Scientist: The target is a beta/gamma crystallin 'Greek key' domain-containing protein from Bacillales.

Target sequence: MIYNHLGYDLDVRASVNTFYEHINGDGHKYTLLSGESQEYVGDWWNDRISSVRVGPKTLVILFEHRGFKGRIKYLENLGDTPQLFNIHQGWSNDKISSIVTYRLC

Starting nanobody, numbered sequentially along the chain: QVQLQESGGGLVQAGGSLRLSCAASGYTFSIVMRAWYRQAPGKEREFVAAISRDGGTKYADSVKGRFTISRDNAKNTVYLQMNSLKPEDTAVYYCAALTLYRGRPQRYWGQGTQVTVSS

In silico complex, binder last:
């Protein structure tokens, strides 16, 4: 039981992020666990993501271009329950091509 | 392995300007995003601005039109130009870098630099 220097036995629960075709969490969907990333969302999902339910304690970063390039949409959920973000407005209506998810704690 | 060093903080009167710098060293090729956050006493750390590896930007609503994030890739440095400063901008400012290595994201923080805006 030697973990005090580096922390403790951590039972980290998976945090689920859901990407939706339509606003308000409607339509087709897929998930990423926090800590997963997509260099490209794929041909079908390109131009289709309109809302994102971000899991607890998670940062989701949406990039305009493949390879984590271009303009950024920054979706941060500091709370303990999933939070829905509509992203159909502004530049993100053009398209989202790559995604990083990061567990905050 | 990314190290971040902020500089440029200090005391400034309301309405004034200040430019923060954040130099990155180490495995900087893996950085996909650079960002600034701030934390006022008794408050949670909050997002200020971010820049993607090719220059795309994002700002918090509270700083839009007053703050500008920029970068110098040759120096592996990002800047935060802060204009029209207000007392509510008083905080410790932290730079952050988000890396992606073998599909694994990792966030690195600098030590922070104090910005104090007096009336």
């Amino acid at each position: 039981m030697i973990y005090n220097h580096l922390g403790y036995d951590l039972d980290v629960r998976a945090s689920v992020n859901t990407f939706y075709e339509h606003i308000n969490g409607d339509g087709h969907k897929y998930t990423l666990l926090s800590g997963e990333s997509q260099e490209y969302v794929g041909d079908w999902w390109n131009d289709r993501i309109s809302s994102v339910r971000v899991g607890p304690k998670t940062l989701v970063i949406l990039f305009e271009h493949r390879g984590f390039k271009g303009r950024i949409k920054y979706l941060e959920n500091l709370g303990d329950t999933p939070q829905l973000f509509n992203i159909h407005q502004g530049w993100s209506n053009d398209k989202i091509s790559s995604i990083v998810t990061y567990r905050l704690c | 392995q990314v190290q971040l060093q902020e500089s440029g903080g200090g005391l400034v009167q309301a309405g004034g300007s200040l430019r923060l710098s954040c130099a990155a060293s180490g495995y900087t090729f893996s950085i996909v995003m650079r960002a600034w956050y701030r934390q006022a006493p008794g408050k949670e750390r909050e997002f200020v601005a971010a820049i993607s590896r090719d220059g795309g930007t994002k700002y918090a609503d509270s700083v839009k039109g007053r703050f500008t994030i920029s970068r110098d890739n040759a120096k592996n440095t990002v800047y935060l130009q802060m204009n029209s400063l207000k007392p509510e901008d008083t905080a410790v400012y932290y730079c952050a870098a988000l890396t992606l290595y073998r599909g694994r994201p990792q966030r690195y923080w600098g030590q922070g630099t104090q910005v104090t805006v007096s009336s």

All structures and binding effects here are predicted by computation rather than measured.

The first trial is Lys58Glu + Leu100Asn, in CDR2 and CDR3. How does it fare?

Colleague: It ranks better and becomes the working design. Leu100 rested against the target's Ser37 and Phe68; Asn100 keeps the ring contact and hydrogen-bonds to the serine, plausibly suiting this partly polar spot. Glu58 meets target Ile72, which lysine only grazed, and binder Arg107 trades target Tyr102 for a salt bridge with Glu76. Neither edit can take sole credit.

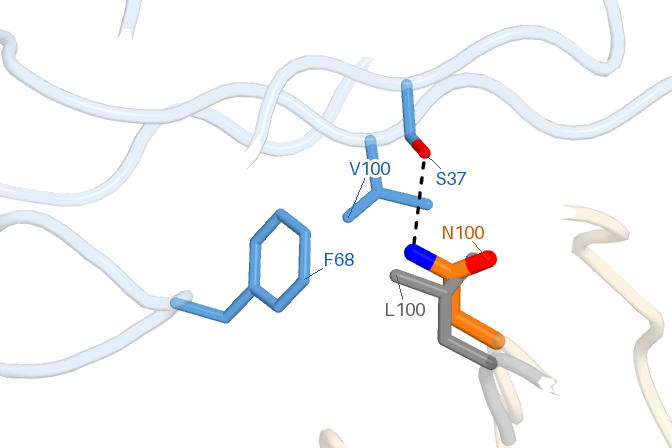
Leu100Asn, with the old side chain gray, the new one orange, and target Ser37, Phe68 and Val100 blue. Only one of the repeated predictions is pictured each time, with dashes for its possible hydrogen bonds; only those that persist from model to model count as bonds in the text.

Scientist: What about Ala50Leu + Gln106Leu?

Colleague: The pair ranks better and is carried forward. In CDR2, Ala50 hardly reached target Ile72, whereas leucine lies against both Ile72 and Tyr74, probably filling hydrophobic space. Binder Met33 shifts from those two to Phe63 and Tyr102. CDR3 position 106 only brushes the target either way.

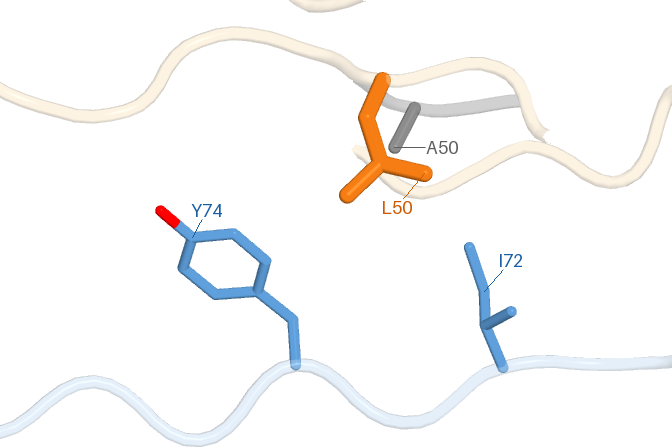
Ala50Leu beside target Ile72 and Tyr74.

Scientist: And Leu50Val + Leu98Val?

Colleague: That ranks far worse, with no reliable placement on the target. Leu50 covered target Ile72 and Tyr74, and CDR3's Leu98 met Tyr102. Valine is also hydrophobic but may be too short at either site.

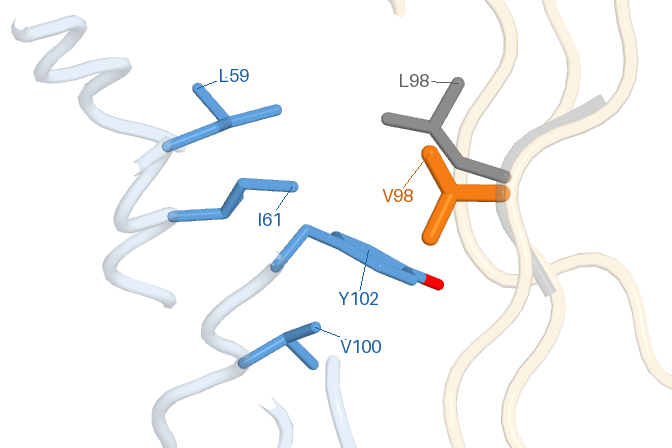
Leu98Val with target Leu59, Ile61, Val100 and Tyr102.

Scientist: How does Val32Leu + Arg107Tyr do?

Colleague: Far worse than the working design. Val32, in CDR1, sat against target Phe63 and Phe68, while Arg107 had returned to Tyr102. The new complex is too uncertain to show which replacement is responsible.

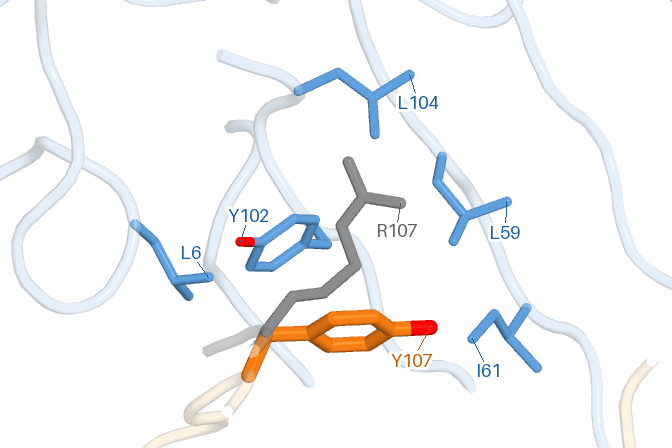
Arg107Tyr near target Leu59, Tyr102 and Leu104.

Scientist: What happens with Asp54Val + Gly103Ser?

Colleague: It ranks far worse, and no dependable structure emerges. Asp54, in CDR2, lay against target Lys69 and hydrogen-bonded to the Gly70 backbone, which valine's side chain cannot do. Gly103, in CDR3, only skimmed target Gly35 and Ser37, but might matter for loop shape.

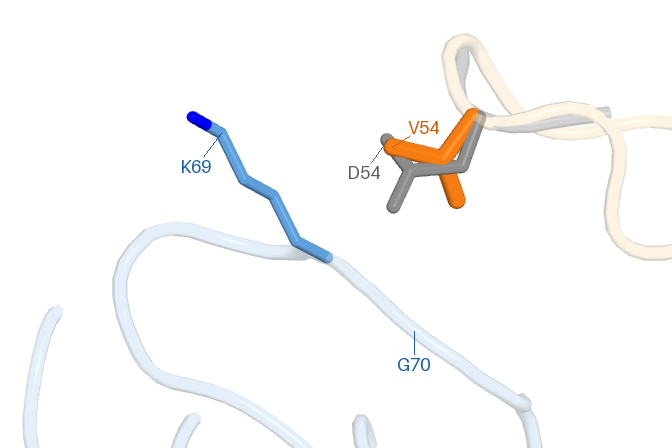
Asp54Val overlaid on the earlier pose, with target Lys69 and Gly70.

Scientist: And Pro105Asn + Arg107Tyr, both in CDR3?

Colleague: They rank far worse. Asn105 keeps most of proline's contacts and hydrogen-bonds to the target backbone at Gly35, Glu36 and Thr101. Tyr107 retains target Tyr102 and adds Leu59 and Leu104. These apparent gains don't explain the result.

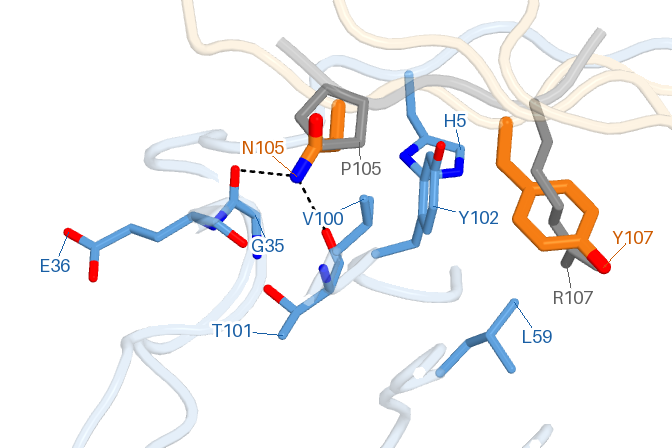
Pro105Asn + Arg107Tyr with target Gly35, Glu36, Leu59, Thr101 and Tyr102.

Scientist: Where does Leu98His + Arg107Pro land?

Colleague: It ranks far worse, without a trustworthy pose. Both original residues leaned on target Tyr102. Histidine may be too polar there, and proline could distort the loop.

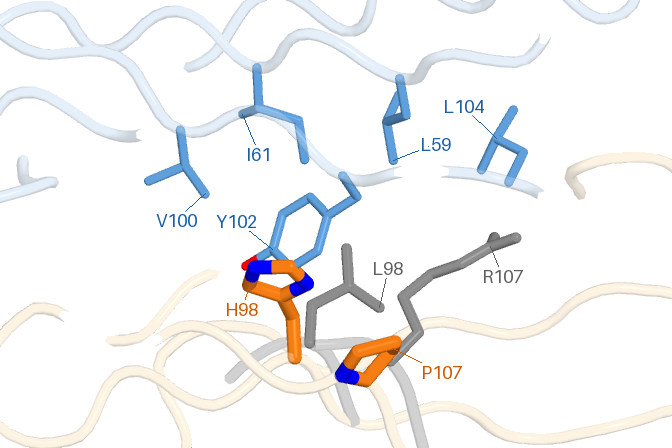
Leu98His + Arg107Pro overlaid on the earlier pose, near target Val100 and Tyr102.

Scientist: What does Asp54Trp do?

Colleague: It ranks far worse. Tryptophan touches the target's Phe68 and Lys69 but gives up the hydrogen bond to Gly70. That suggests a small polar group is worth more here than a large ring.

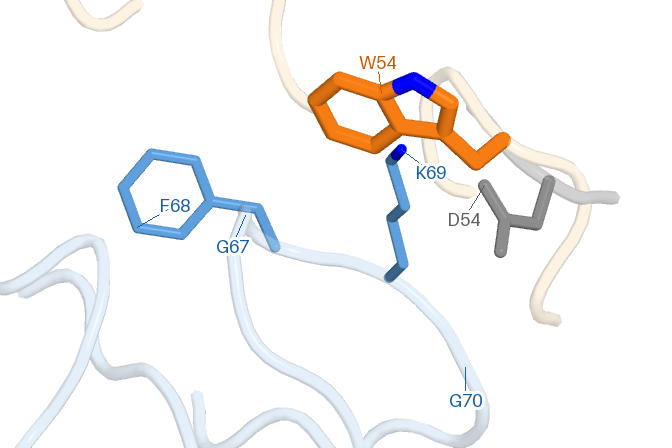
Asp54Trp with target Phe68, Lys69 and Gly70.

Scientist: And Arg107Tyr alone?

Colleague: Far worse, with the binder's placement unresolved. Tyrosine apparently cannot substitute for arginine against target Tyr102. This edit could account for both earlier pairs containing it, though their other edits aren't thereby cleared.

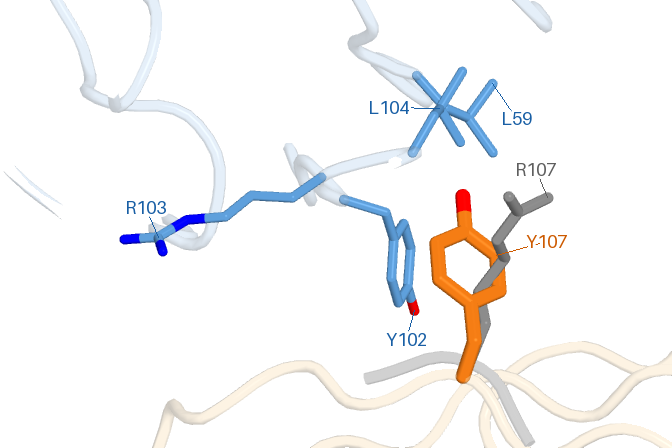
Arg107Tyr overlaid on the earlier pose, near target Leu59, Tyr102 and Leu104.

Scientist: How about Glu58Val + Leu106Met?

Colleague: This pair ranks far worse. Glu58 contacted target Ile72, but Val58 meets Phe68, suggesting the binder has shifted. Met106 loses leucine's faint touch on target Tyr102. The two effects can't be separated.

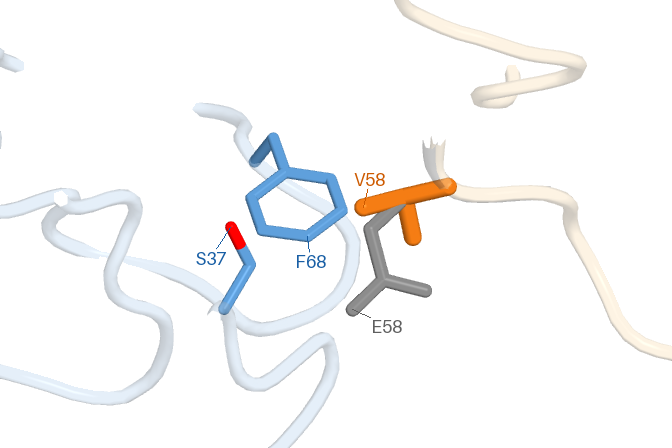
Glu58Val with target Ser37 and Phe68, the old binder overlaid on the new pose.

Scientist: What comes of Ser52Ile + Leu106Ala?

Colleague: It ranks far worse, and the binder docks differently. Ser52, in CDR2, grazed target Gly70 and Ile72; Ile52 ends up at Tyr102, while Ala106 has no consistent partner. A branched side chain may not fit the original space at 52.

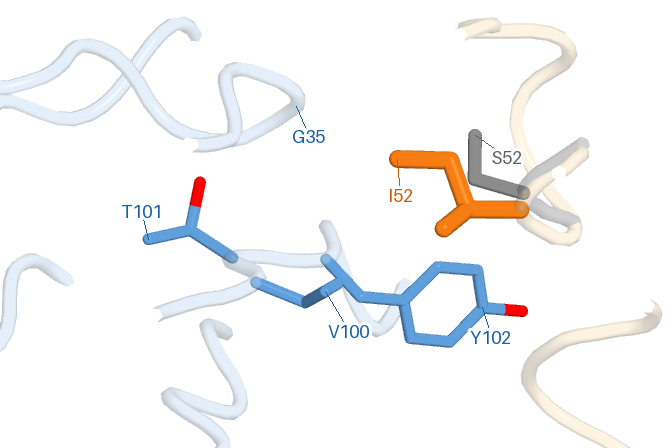
Ser52Ile with target Val100 and Tyr102, the old binder overlaid on the new pose.

Scientist: And Met33Trp + Asp54Trp?

Colleague: Far worse, with no convincing complex. Met33, in CDR1, nestled against target Ile61, Phe63 and Tyr102. Tryptophan might crowd them, but Asp54Trp is already damaging alone, so this says little about position 33.

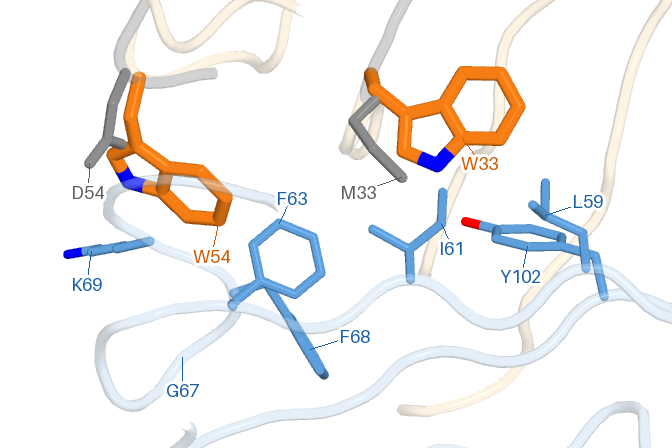
Met33Trp + Asp54Trp overlaid on the earlier pose, with target Ile61, Phe63, Lys69 and Tyr102.

Scientist: How does Leu50Ala + Arg107Ala compare?

Colleague: It ranks far worse. Ala50 no longer reaches target Ile72 and Tyr74, Ala107 scarcely meets Tyr102, and binder Met33 loses target Phe63 and Tyr102. Shortening both side chains seems to loosen packing across the target's strands.

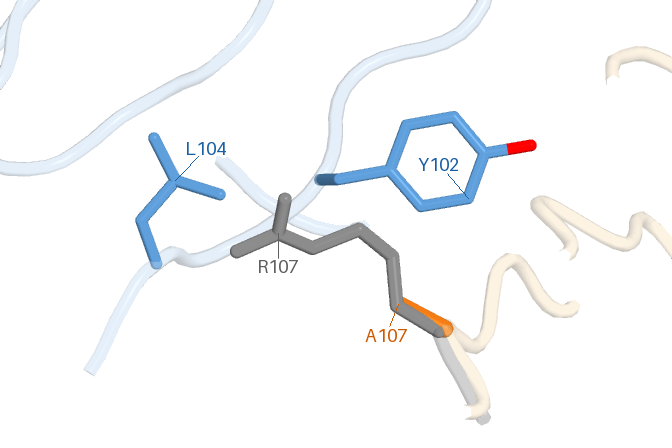
Arg107Ala beside target Tyr102 and Leu104.

Scientist: What about Pro105Gly?

Colleague: It ranks about the same, so the working design keeps proline. The ring's packing against target Gly35, Val100, Thr101 and Tyr102 gives way to a hydrogen bond between the Gly105 and target Gly35 backbones. Binder Gly103's backbone also bonds to target Ser37, so gains may offset losses.

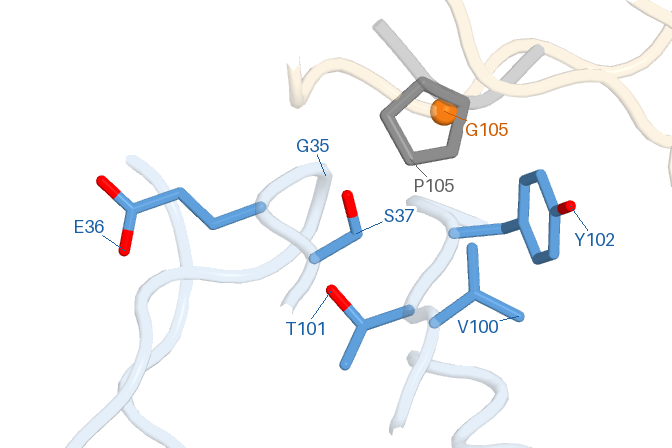
Pro105Gly with target Gly35, Ser37, Val100 and Tyr102.

Scientist: And Thr99Arg + Gly103Ser?

Colleague: That ranks far worse and cannot be placed reliably. Thr99 hydrogen-bonded through its backbone to target Tyr102, and Gly103 lay near Gly35 and Ser37. Either edit could reshape CDR3. Both pairs containing Gly103Ser fare badly, but neither isolates it.

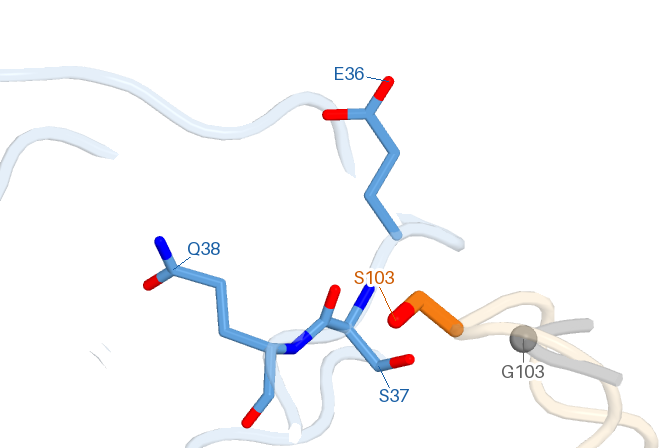
Gly103Ser overlaid on the earlier pose, with target Glu36, Ser37 and Gln38.

Scientist: What does Met33Val + Leu106Gln give?

Colleague: It ranks better and becomes the working design. Val33 keeps target Phe63 but drops methionine's contacts with Ile61 and Tyr102. The restored Gln106, like leucine, only brushes target Tyr102. The contacts offer no clear reason for the gain.

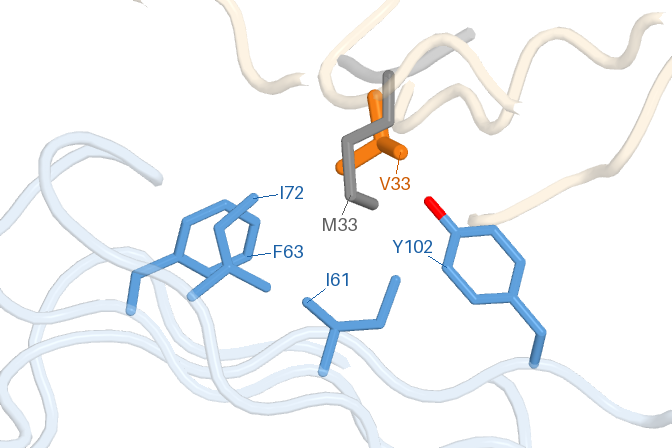
Met33Val among target Ile61, Phe63, Ile72 and Tyr102.

Scientist: And Ser52Gly?

Colleague: It ranks better and is kept. Serine by now rested against target Ile72, which glycine hardly touches. Extra room or backbone freedom may help CDR2 settle, consistent with the poor showing of the pair containing bulkier Ile52.

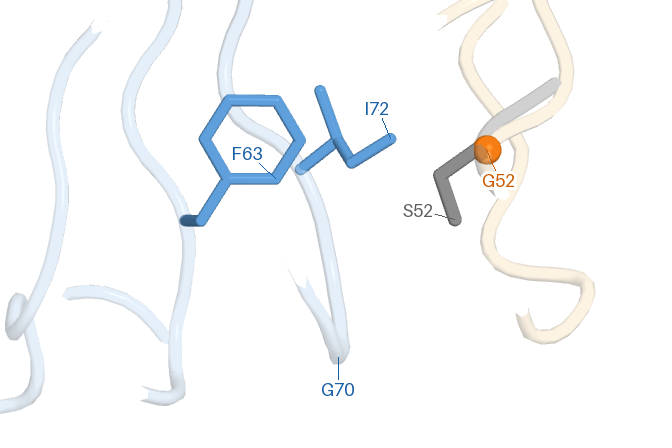
Ser52Gly near target Phe63, Gly70 and Ile72.

Scientist: How does Asn100Leu + Arg107Val fare?

Colleague: It ranks worse and is set aside. Leu100 still contacts target Ser37 and Phe68 but lacks the hydrogen bond. Val107 stays on target Tyr102, and binder Leu98 gains Leu59 and Ile61. Losing the bond, or arginine's length and charge, may outweigh that added packing.

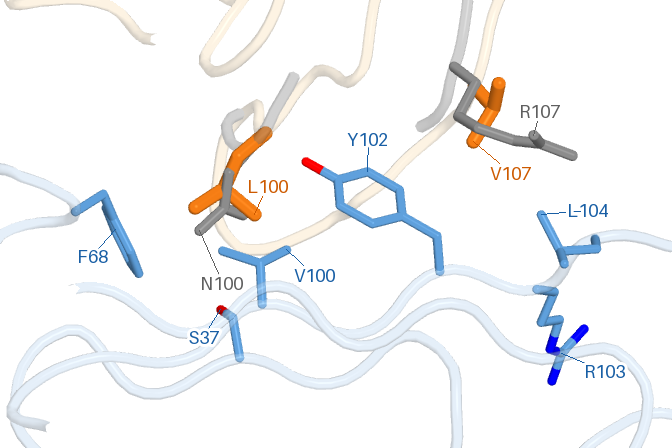
Asn100Leu + Arg107Val with target Ser37, Phe68 and Tyr102.

Scientist: Which design is best overall?

Colleague: The one carrying Met33Val + Ala50Leu + Ser52Gly + Lys58Glu + Leu100Asn. It ranks far better than the start, and its interface is predicted with confidence.

Its sequence is: QVQLQESGGGLVQAGGSLRLSCAASGYTFSIVVRAWYRQAPGKEREFVALIGRDGGTEYADSVKGRFTISRDNAKNTVYLQMNSLKPEDTAVYYCAALTNYRGRPQRYWGQGTQVTVSS

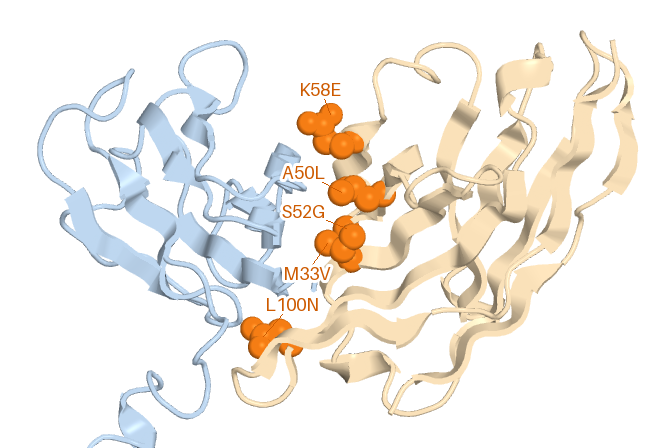
The final complex, with the target pale blue, the binder pale orange and side chains differing from the start as orange spheres.

Scientist: So what does this target want from a binder?

Colleague: On the target's strands, the predictions favor well-sized hydrophobic side chains: binder Leu50 against Ile72 and Tyr74, Val33 against Phe63, and Leu98 against Tyr102. Binder Arg107, Pro105 and the Thr99 backbone also gather around Tyr102, though glycine is tolerated at 105. From the framework, Phe47 rests on target Tyr74 and Tyr37 hydrogen-bonds to it.

At the target's loops, they favor small polar partners: binder Asp54 for the Gly70 backbone and Asn100 for Ser37. Binder Arg53 adds a bond to the Gly67 backbone, and Val32 covers Phe68. Glycine is preferred at binder position 52, while Val33, Leu50, Glu58 and Asn100 are supported only by paired edits.

The predictions disfavor tryptophan at 54 and tyrosine at 107 and, less certainly, bulk at 52, serine at 103 and shorter side chains at 50, 98 or 107. Extra contacts alone do not make a design rank better.